The target is a PepSY domain-containing protein from Photobacterium. The site lies across a helix bearing M37, D38, R41, E42 and I45, a loop with H50 and I51, a strand running from R52 to R55, and neighboring strands and loops around Y65 and F67.

Target sequence: MPVPTSVFVTAFLTVMAASTHSDYSCSTQPEETWVPMDQAREHLIQRGYHIRSFRKTRSNCYKLYGFNQEGKKVDVYFNPVDLSKVKERKNG

The binder is a nanobody of 125 residues, numbered sequentially along the chain rather than by an antibody scheme.

Starting sequence: QVQLVESGGGLVQTGGSLRLSCAASGRISSNDYIGWFRQAPGKEREFVSSIKLSNGRTFYANSVKGRFTISRDNAKNTVYLQMNSLKAEDTAVYYCAAYSVYYGDDYSEDEDEYWGQGTQVTVSS

Backbone model:
């Protein structure tokens, strides 16, 4: 069946919402172009982060929870292609 | 179960030295790190230093690099923080913590984290 029952039940907007450009998406590049997670972790440690959690998100980000160079709590989202900061949240 | 007991805090003059000890009782089977955090009155708790138990890799906040040294006695579950060239801004309650670091998409949210009671360090000018 080319269209699942959930698509039939959810109408067109659910499909469009699932495929919409997320404002918090960090990258649209294929995962093959990303810095591998173990290398990304090491680069962020070298930048001075102390990592408590480091994971890939559903919005194509690498998310770091931990402490910055000054020892302050941070919650940061990175572009997985170049490890640039996309978003930083205070975690208090 | 892991229990952590800090010792070695006290009053010291600027430029002085102290060595903190963190004695762990029990096995640290679910944790990768033992580290030091500190909290001054009216401030948020901040990271100072940690050591990865499996390989001895060390980490330091920039404010303490070159002055503080973390080390581990492999024969004992004891971690030390040697604090040299102490400054007034180092005044805080110092806490030892044992914790794991999470990596990857399918990590279970079963995070074990243990804290000691704290030891006061006061640096007078």
């Amino acid at each position: 069946m080319p269209v699942p029952t959930s698509v039939f039940v959810t109408a067109f907007l659910t499909v469009m919402a699932a495929s919409t450009h997320s404002d918090y998406s960090c990258s649209t590049q294929p995962e093959e172009t990303w810095v591998p997670m173990d290398q990304a972790r090491e680069h962020l440690i070298q930048r001075g982060y102390h990592i408590r959690s480091f994971r890939k998100t559903r919005s194509n980000c690498y998310k770091l929870y931990g402490f910055n160079q000054e020892g302050k709590k941070v919650d940061v989202y990175f572009n997985p292609v170049d490890l640039s900061k996309v978003k930083e949240r205070k975690n208090g | 179960q892991v229990q952590l007991v800090e010792s070695g805090g006290g009053l010291v003059q600027t430029g002085g030295s102290l060595r903190l000890s963190c004695a762990a009782s029990g096995r640290i089977s679910s944790n990768d790190y033992i580290g030091w955090f500190r909290q001054a009155p009216g401030k948020e708790r901040e990271f100072v230093s940690s050591i990865k138990l499996s390989n001895g890799r060390t980490f330091y906040a920039n404010s303490v690099k070159g002055r503080f040294t973390i080390s581990r006695d492999n024969a004992k579950n004891t971690v030390y923080l040697q604090m040299n060239s102490l400054k007034a801004e180092d005044t805080a309650v110092y806490y030892c913590a044992a914790y794991s670091v999470y990596y990857g998409d399918d990590y279970s949210e079963d995070e074990d984290e243990y804290w000691g009671q704290g030891t006061q360090v006061t640096v007078s000018s």

All structures and outcomes here are computed, with each edit's effect inferred from a modelled interface rather than measured. Edits are always to the binder, and each variant is compared with the current lead, initially the starting design.

The first variant changes K to Y at position 52, N to D at 55 and V to T at 101, and is predicted to improve binding. Neither CDR2 position, 52 or 55, has a steady target contact before or after. In CDR3, V101 rested against the target's I51 and R52, while T101 keeps I51 and hydrogen-bonds to its backbone. The pose shifts, and the binder's E44 and D105 gain salt bridges to the target's K73 and R55. The edits cannot be separated here, and all carry forward.

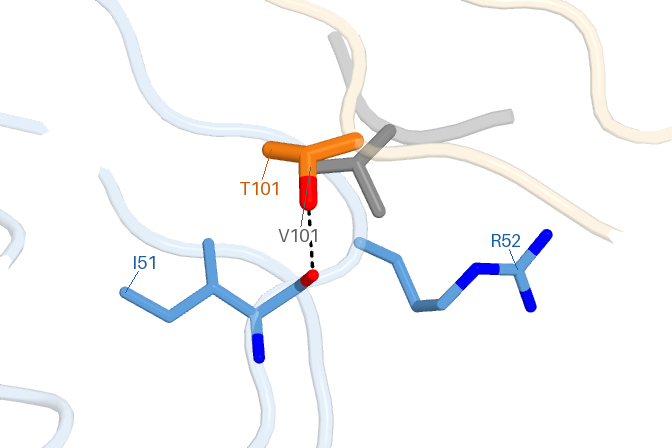
V to T at position 101 beside the target's I51 and R52, with the old side chain gray, the new one orange and target residues blue. The close-ups each come from a single predicted structure, whose polar contacts are dashed; the text follows the consensus of the predictions, so the two can differ.

Changing Y to V at position 33 and Y to L at 99 sharply lowers predicted affinity. Both tyrosines, in CDR1 and CDR3, lay against the target's H50, and Y99 also hydrogen-bonded to it and touched the target's R52. The variant has no reliable pose, perhaps because aliphatic side chains cannot replace the rings around that histidine.

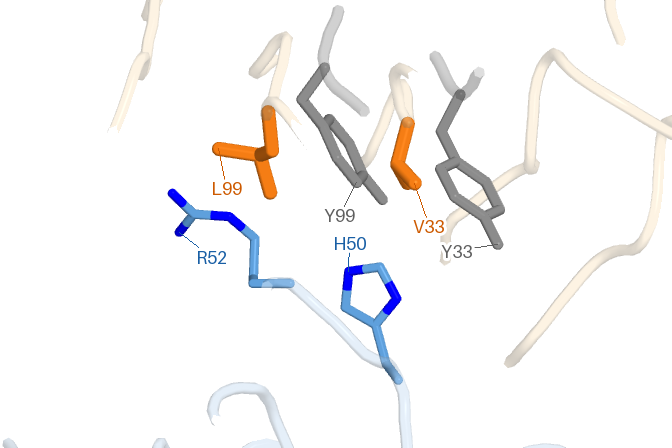
Y to L at position 99 and Y to V at 33, with the target's H50 and R52.

With R to Q at position 57 and S to T at 100, the variant underperforms badly in silico. The binder's R57, in CDR2, formed a salt bridge with the target's E42, while S100 only grazed the target's R52. No dependable pose emerges. Losing the charge pair is a plausible cause, though the threonine may contribute.

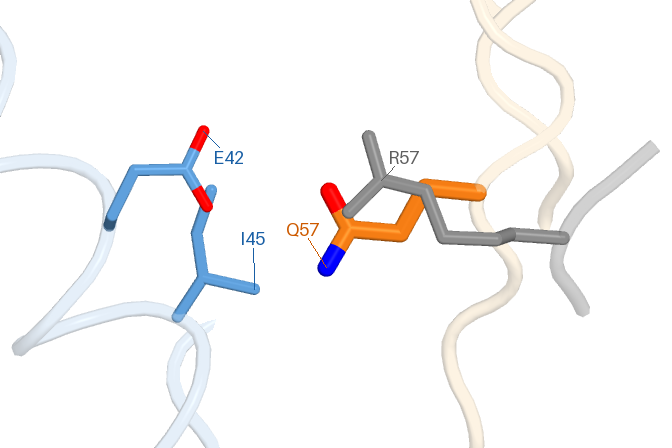
R to Q at position 57, near the target's E42 and I45.

Next come Y to L at position 33, E to Y at 109 and E to D at 113, which are predicted to impair binding greatly. L33 hardly reaches the target's H50, where the tyrosine packed. Position 109 has no steady contact either way, and D113 preserves the salt bridge to the target's R52. Thinner packing on H50 is one suspect, but T101's hydrogen bond and the salt bridges from the binder's E44 and D105 also vanish.

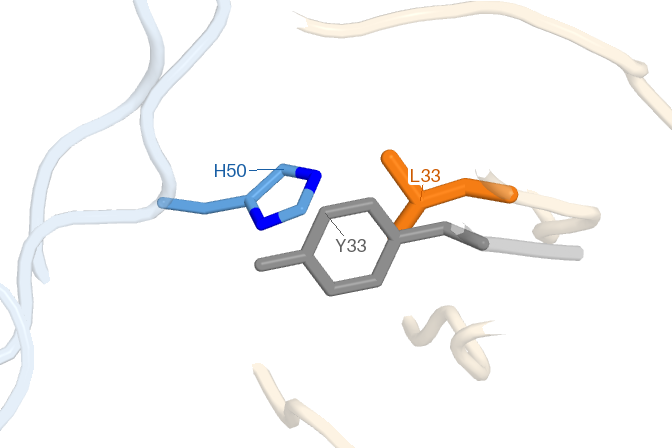
Y to L at position 33, beside the target's H50.

Reverting T to V at position 101 leaves predicted affinity far lower. Valine packs against the target's I51 and R52 but has no hydroxyl for the I51 backbone, and the E44 and D105 salt bridges disappear again. This isolated edit suggests that threonine mattered in the first variant.

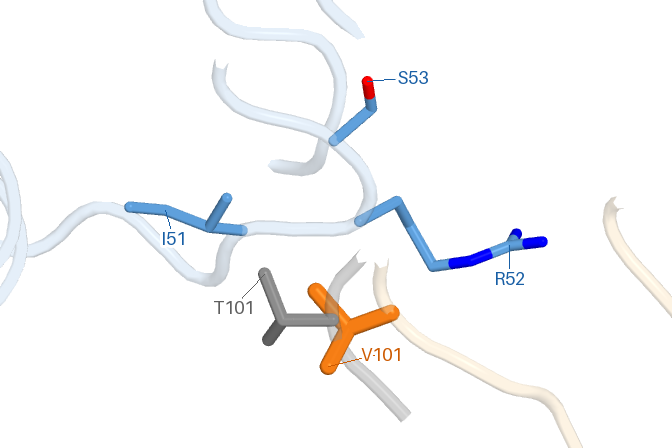
T to V at position 101, with the target's I51, R52 and S53.

D to L at position 105 leaves predicted binding essentially unchanged, so the current lead stays. Leucine gives up the salt bridge to the target's R55 and merely brushes it, while the binder's G104 regains a backbone hydrogen bond with the target's F54. The charge pair appears dispensable, or its loss is offset.

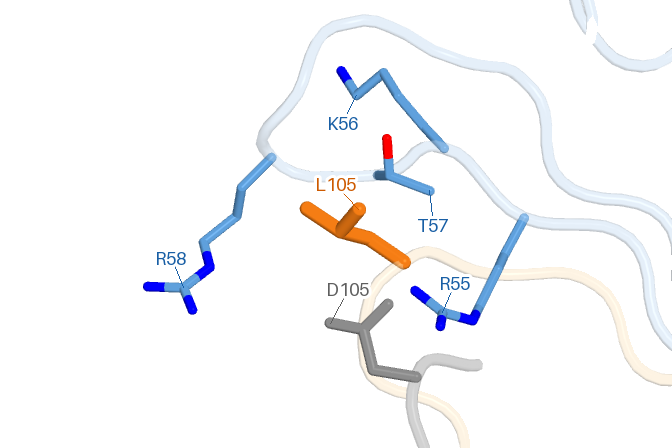
D to L at position 105 near the target's R55, K56, T57 and R58, with the old binder laid onto the new pose.

T to F at position 101 is predicted to boost binding greatly. Threonine's hydrogen bond goes, but the ring spans the target's R41, I51, R52, S53 and F54, reaching from helix to strand. The binder's S100 gains a backbone hydrogen bond to R52, and its Y103 trades a hydrogen bond with R41 for one with the target's D38 while packing on M37. Broad burial seems to offer more than either threonine's polar contact or valine's limited packing. This becomes the current lead.

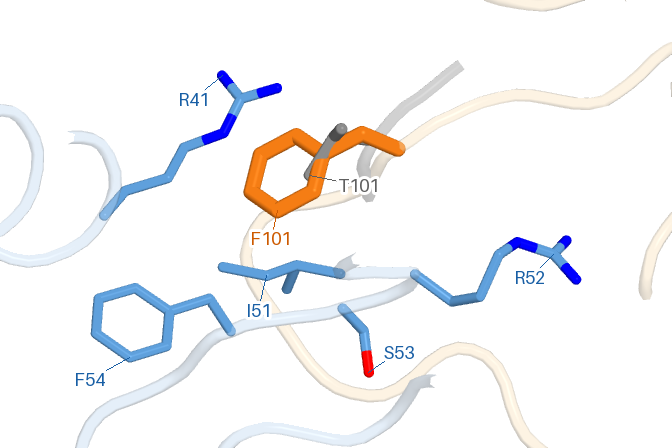
T to F at position 101, among the target's R41, I51, R52, S53 and F54.

A variant with R to K at position 57 and Y to N at 103 has much lower predicted affinity. K57 retains the salt bridge to the target's E42. Y103 packed on the target's M37 and F54 and hydrogen-bonded to D38, whereas the shorter asparagine only skims this patch. The binder's F101 also loses touch with the target's S53 and F54. Reduced packing may explain the drop, though lysine could share the blame.

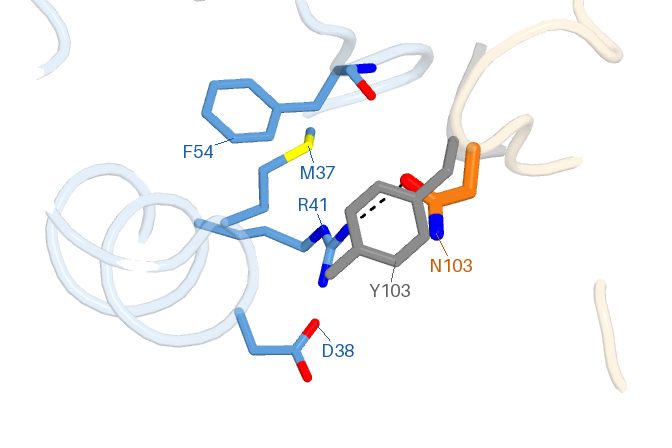
Y to N at position 103, with the target's M37, D38, R41 and F54.

D to Y at position 105, Y to H at 107 and D to S at 110 make little difference in silico and are not kept. Position 105 remains at the fringe of the target's R55. H107 settles against the target's Y65, which the tyrosine only grazed, while S110 loses a salt bridge to the target's R52. These CDR3 changes may be individually mild or may cancel out.

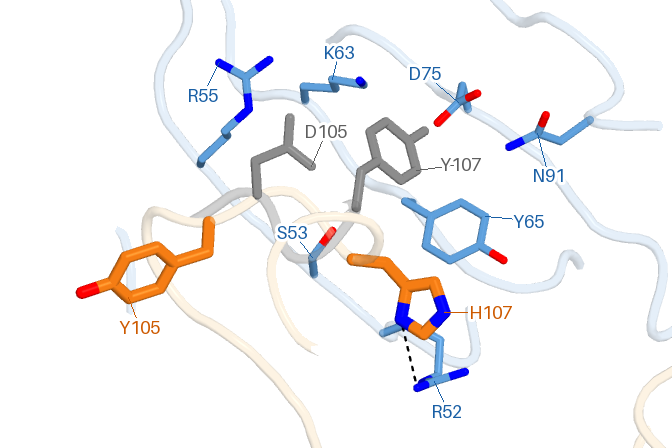
Y to H at position 107 and D to Y at 105, with target residues including R55, K63 and Y65.

Combining Y to R at position 102, Y to D at 103 and D to S at 105 gives about the same predicted affinity, and the current lead remains. R102 keeps the backbone hydrogen bonds to the target's R52 and F54, which need no particular side chain. D103 replaces tyrosine's contacts with a salt bridge to the target's R41, and S105 stays peripheral. The new charge pair may compensate for lost packing in a way that asparagine could not.

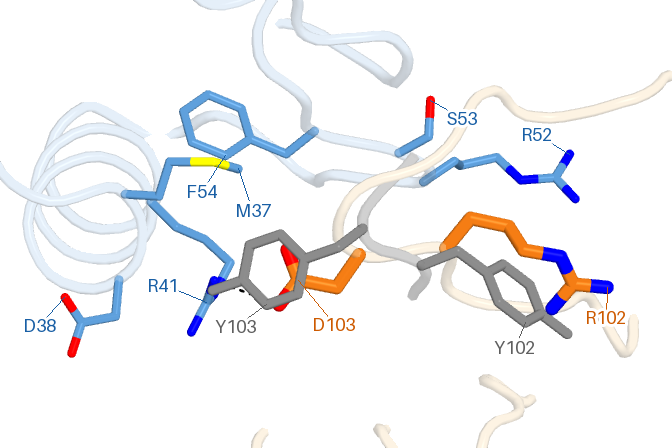
Y to D at position 103 and Y to R at 102, with target residues including R41, R52 and F54.

On its own, Y to R at position 99 is predicted to diminish binding severely, and no credible pose results. Tyrosine hydrogen-bonded to the target's H50 and packed on H50 and R52. Arginine lacks the ring and would put positive charge near R52, both likely drawbacks.

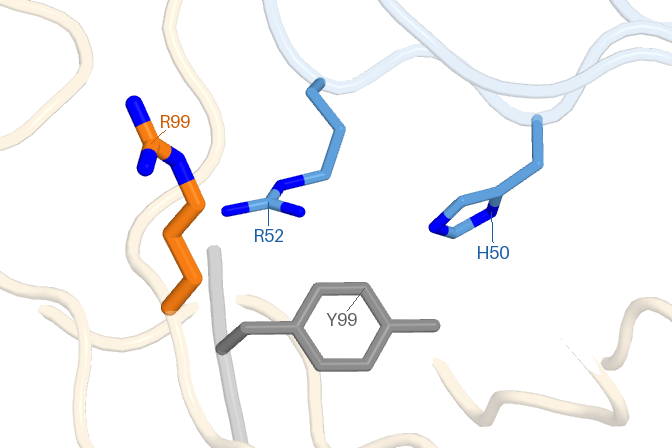
Y to R at position 99, beside the target's H50 and R52.

The variant carrying R to N at position 57, S to R at 100 and Y to F at 103 underperforms in silico. N57 loses the salt bridge to the target's E42, and R100 loses the backbone hydrogen bond to the target's R52. F103 still packs on the target's M37 and F54 but has no hydroxyl for D38. Any of these losses could contribute.

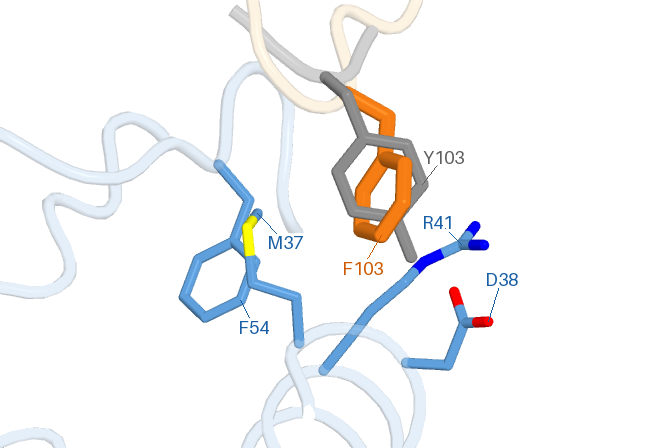
Y to F at position 103, with the target's M37, D38, R41 and F54.

Y to Q at position 52 with S to P at 108 outperforms the current lead in silico and replaces it. The binder's position 52 still has no steady contact. P108 packs against the target's R52 and Y65, where serine made no lasting contact, and may also stiffen CDR3. Proline is the likelier contributor, although it is not tested alone.

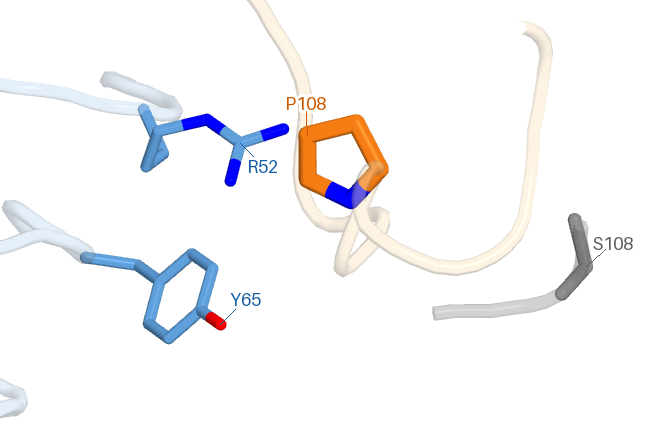
S to P at position 108 beside the target's R52 and Y65, with the old binder laid onto the new pose.

Predicted affinity falls steeply with F to L at position 59, Y to F at 99 and G to E at 104. L59, in CDR2, keeps the target's H50 but exchanges I45 for G48. F99 keeps tyrosine's packing without its hydrogen bond to H50, and E104 loses glycine's backbone hydrogen bond with the target's F54. Each edit removes something, so the cause is unresolved.

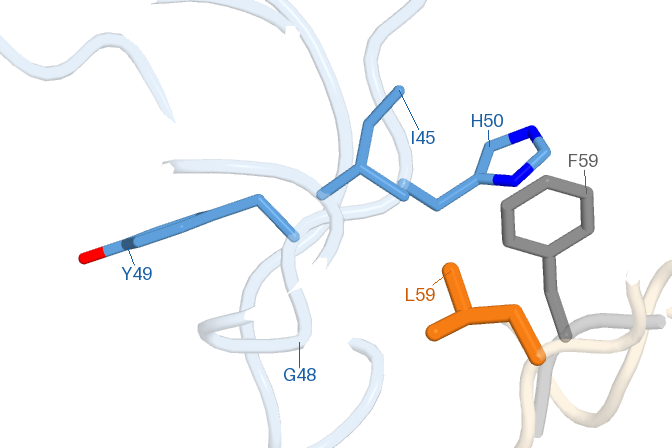
F to L at position 59, with the target's I45, G48, Y49 and H50.

Y to N at position 33 and G to W at 104 are predicted to impair binding heavily. N33 scarcely meets the target's H50, and W104 skims the target's strand without the backbone hydrogen bond to F54. As with glutamate, a side chain at 104 may obstruct close backbone approach, though the lost ring at 33 could matter as much.

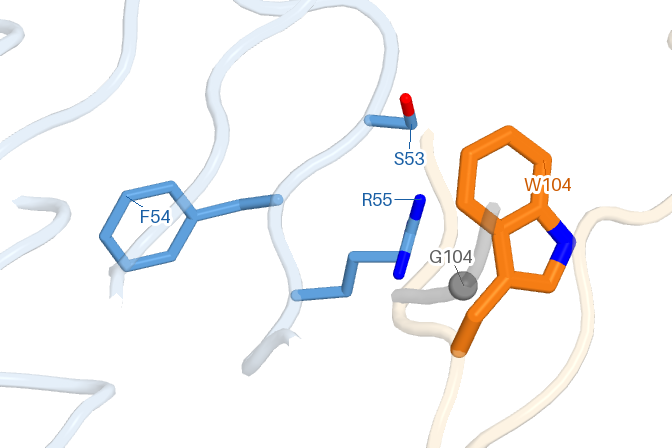
G to W at position 104, along the target's S53, F54 and R55.

Pairing R to N at position 57 with Y to F at 99 yields far lower predicted affinity. The edits remove the charge that paired with the target's E42 and the hydroxyl available to its H50. No reliable pose remains to show which matters more.

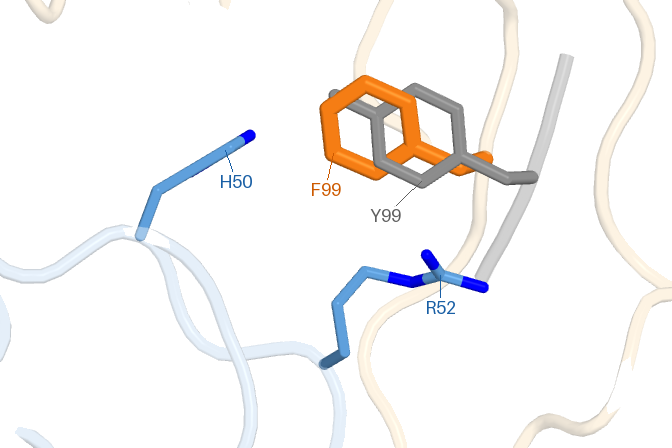
Y to F at position 99, next to the target's H50 and R52.

Y to W at position 99 is predicted to diminish binding. Tryptophan still packs on the target's H50 and R52 but loses the hydrogen bond to H50. Since it fares better than arginine, an aromatic ring probably supplies part of what this position needs, with tyrosine's hydroxyl or fit supplying the rest.

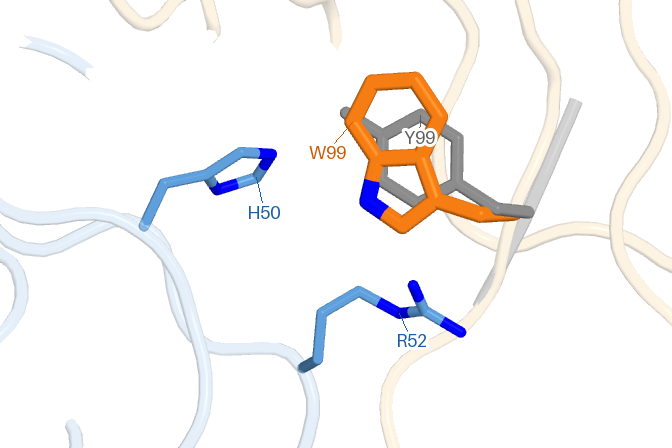
Y to W at position 99, against the target's H50 and R52.

With Y to H at position 99, S to D at 100 and Y to I at 107, predicted affinity is much lower. The old residues hydrogen-bonded to the target's H50, R52 and K63 respectively, and Y107 also packed on the target's Y65. The variant has no trustworthy pose, so its contacts cannot explain the result.

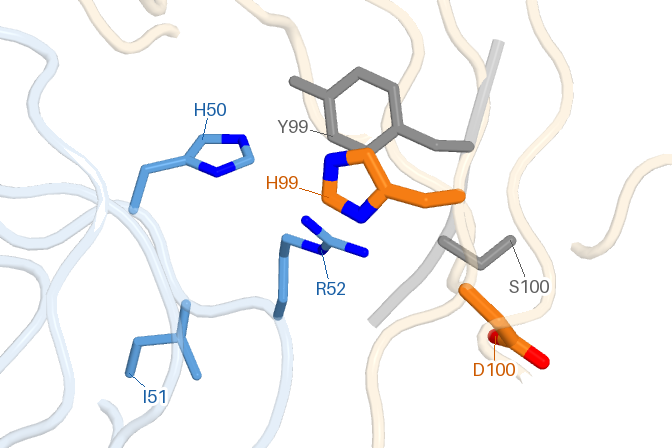
Y to H at position 99 and S to D at 100, with the target's H50, I51 and R52.

S to K at position 50 and Y to F at 99 underperform by a wide margin in silico, again without a dependable pose. The binder's S50, in CDR2, and Y99 both hydrogen-bonded to the target's H50. Both hydroxyls are now gone, and the long lysine may crowd the histidine.

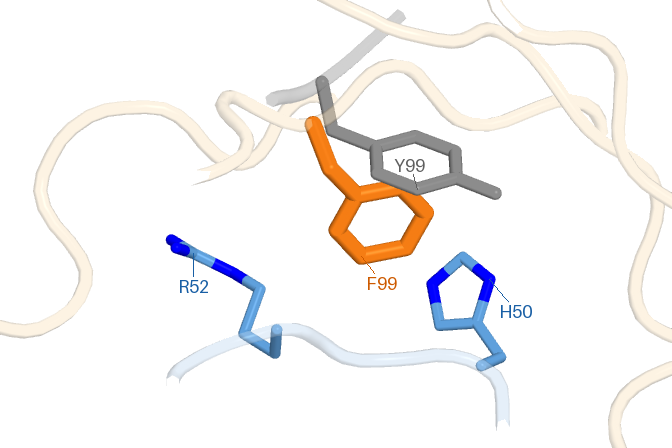
Y to F at position 99, shown with the target's H50 and R52.

The best design overall is the variant that introduced Q52 and P108. It differs from the start by K to Q at position 52, N to D at 55, V to F at 101 and S to P at 108. Its predicted affinity is far higher, and its interface is modelled with confidence.

Final sequence: QVQLVESGGGLVQTGGSLRLSCAASGRISSNDYIGWFRQAPGKEREFVSSIQLSDGRTFYANSVKGRFTISRDNAKNTVYLQMNSLKAEDTAVYYCAAYSFYYGDDYPEDEDEYWGQGTQVTVSS

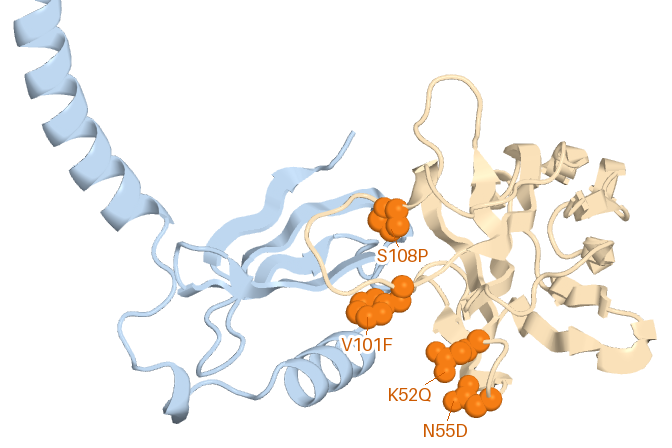
The whole final complex, with the target pale blue, the binder pale orange and side chains that differ from the start as orange spheres.

For this target, the predictions most clearly favor phenylalanine at binder position 101, filling the space between the target's helix and strand, and tyrosine at 99, packing on the target's H50 and R52 and hydrogen-bonding to H50. Evidence from combined edits also supports keeping the binder's Y33, S50 and F59 around that histidine, R57 opposite the target's E42, and P108 against the target's R52 and Y65. The binder's backbone at 102 and 104 pairs with the target's strand, and glycine seems to suit 104. Position 103 favors tyrosine, with aspartate a possible alternative, while 105 is tolerant. The binder's framework F37 and F47 rest on the target's F67 but go untested. The predictions argue against replacing Y99 or shrinking 101 and, less certainly, against removing the ring at 33, neutralizing 57 or adding bulk at 104.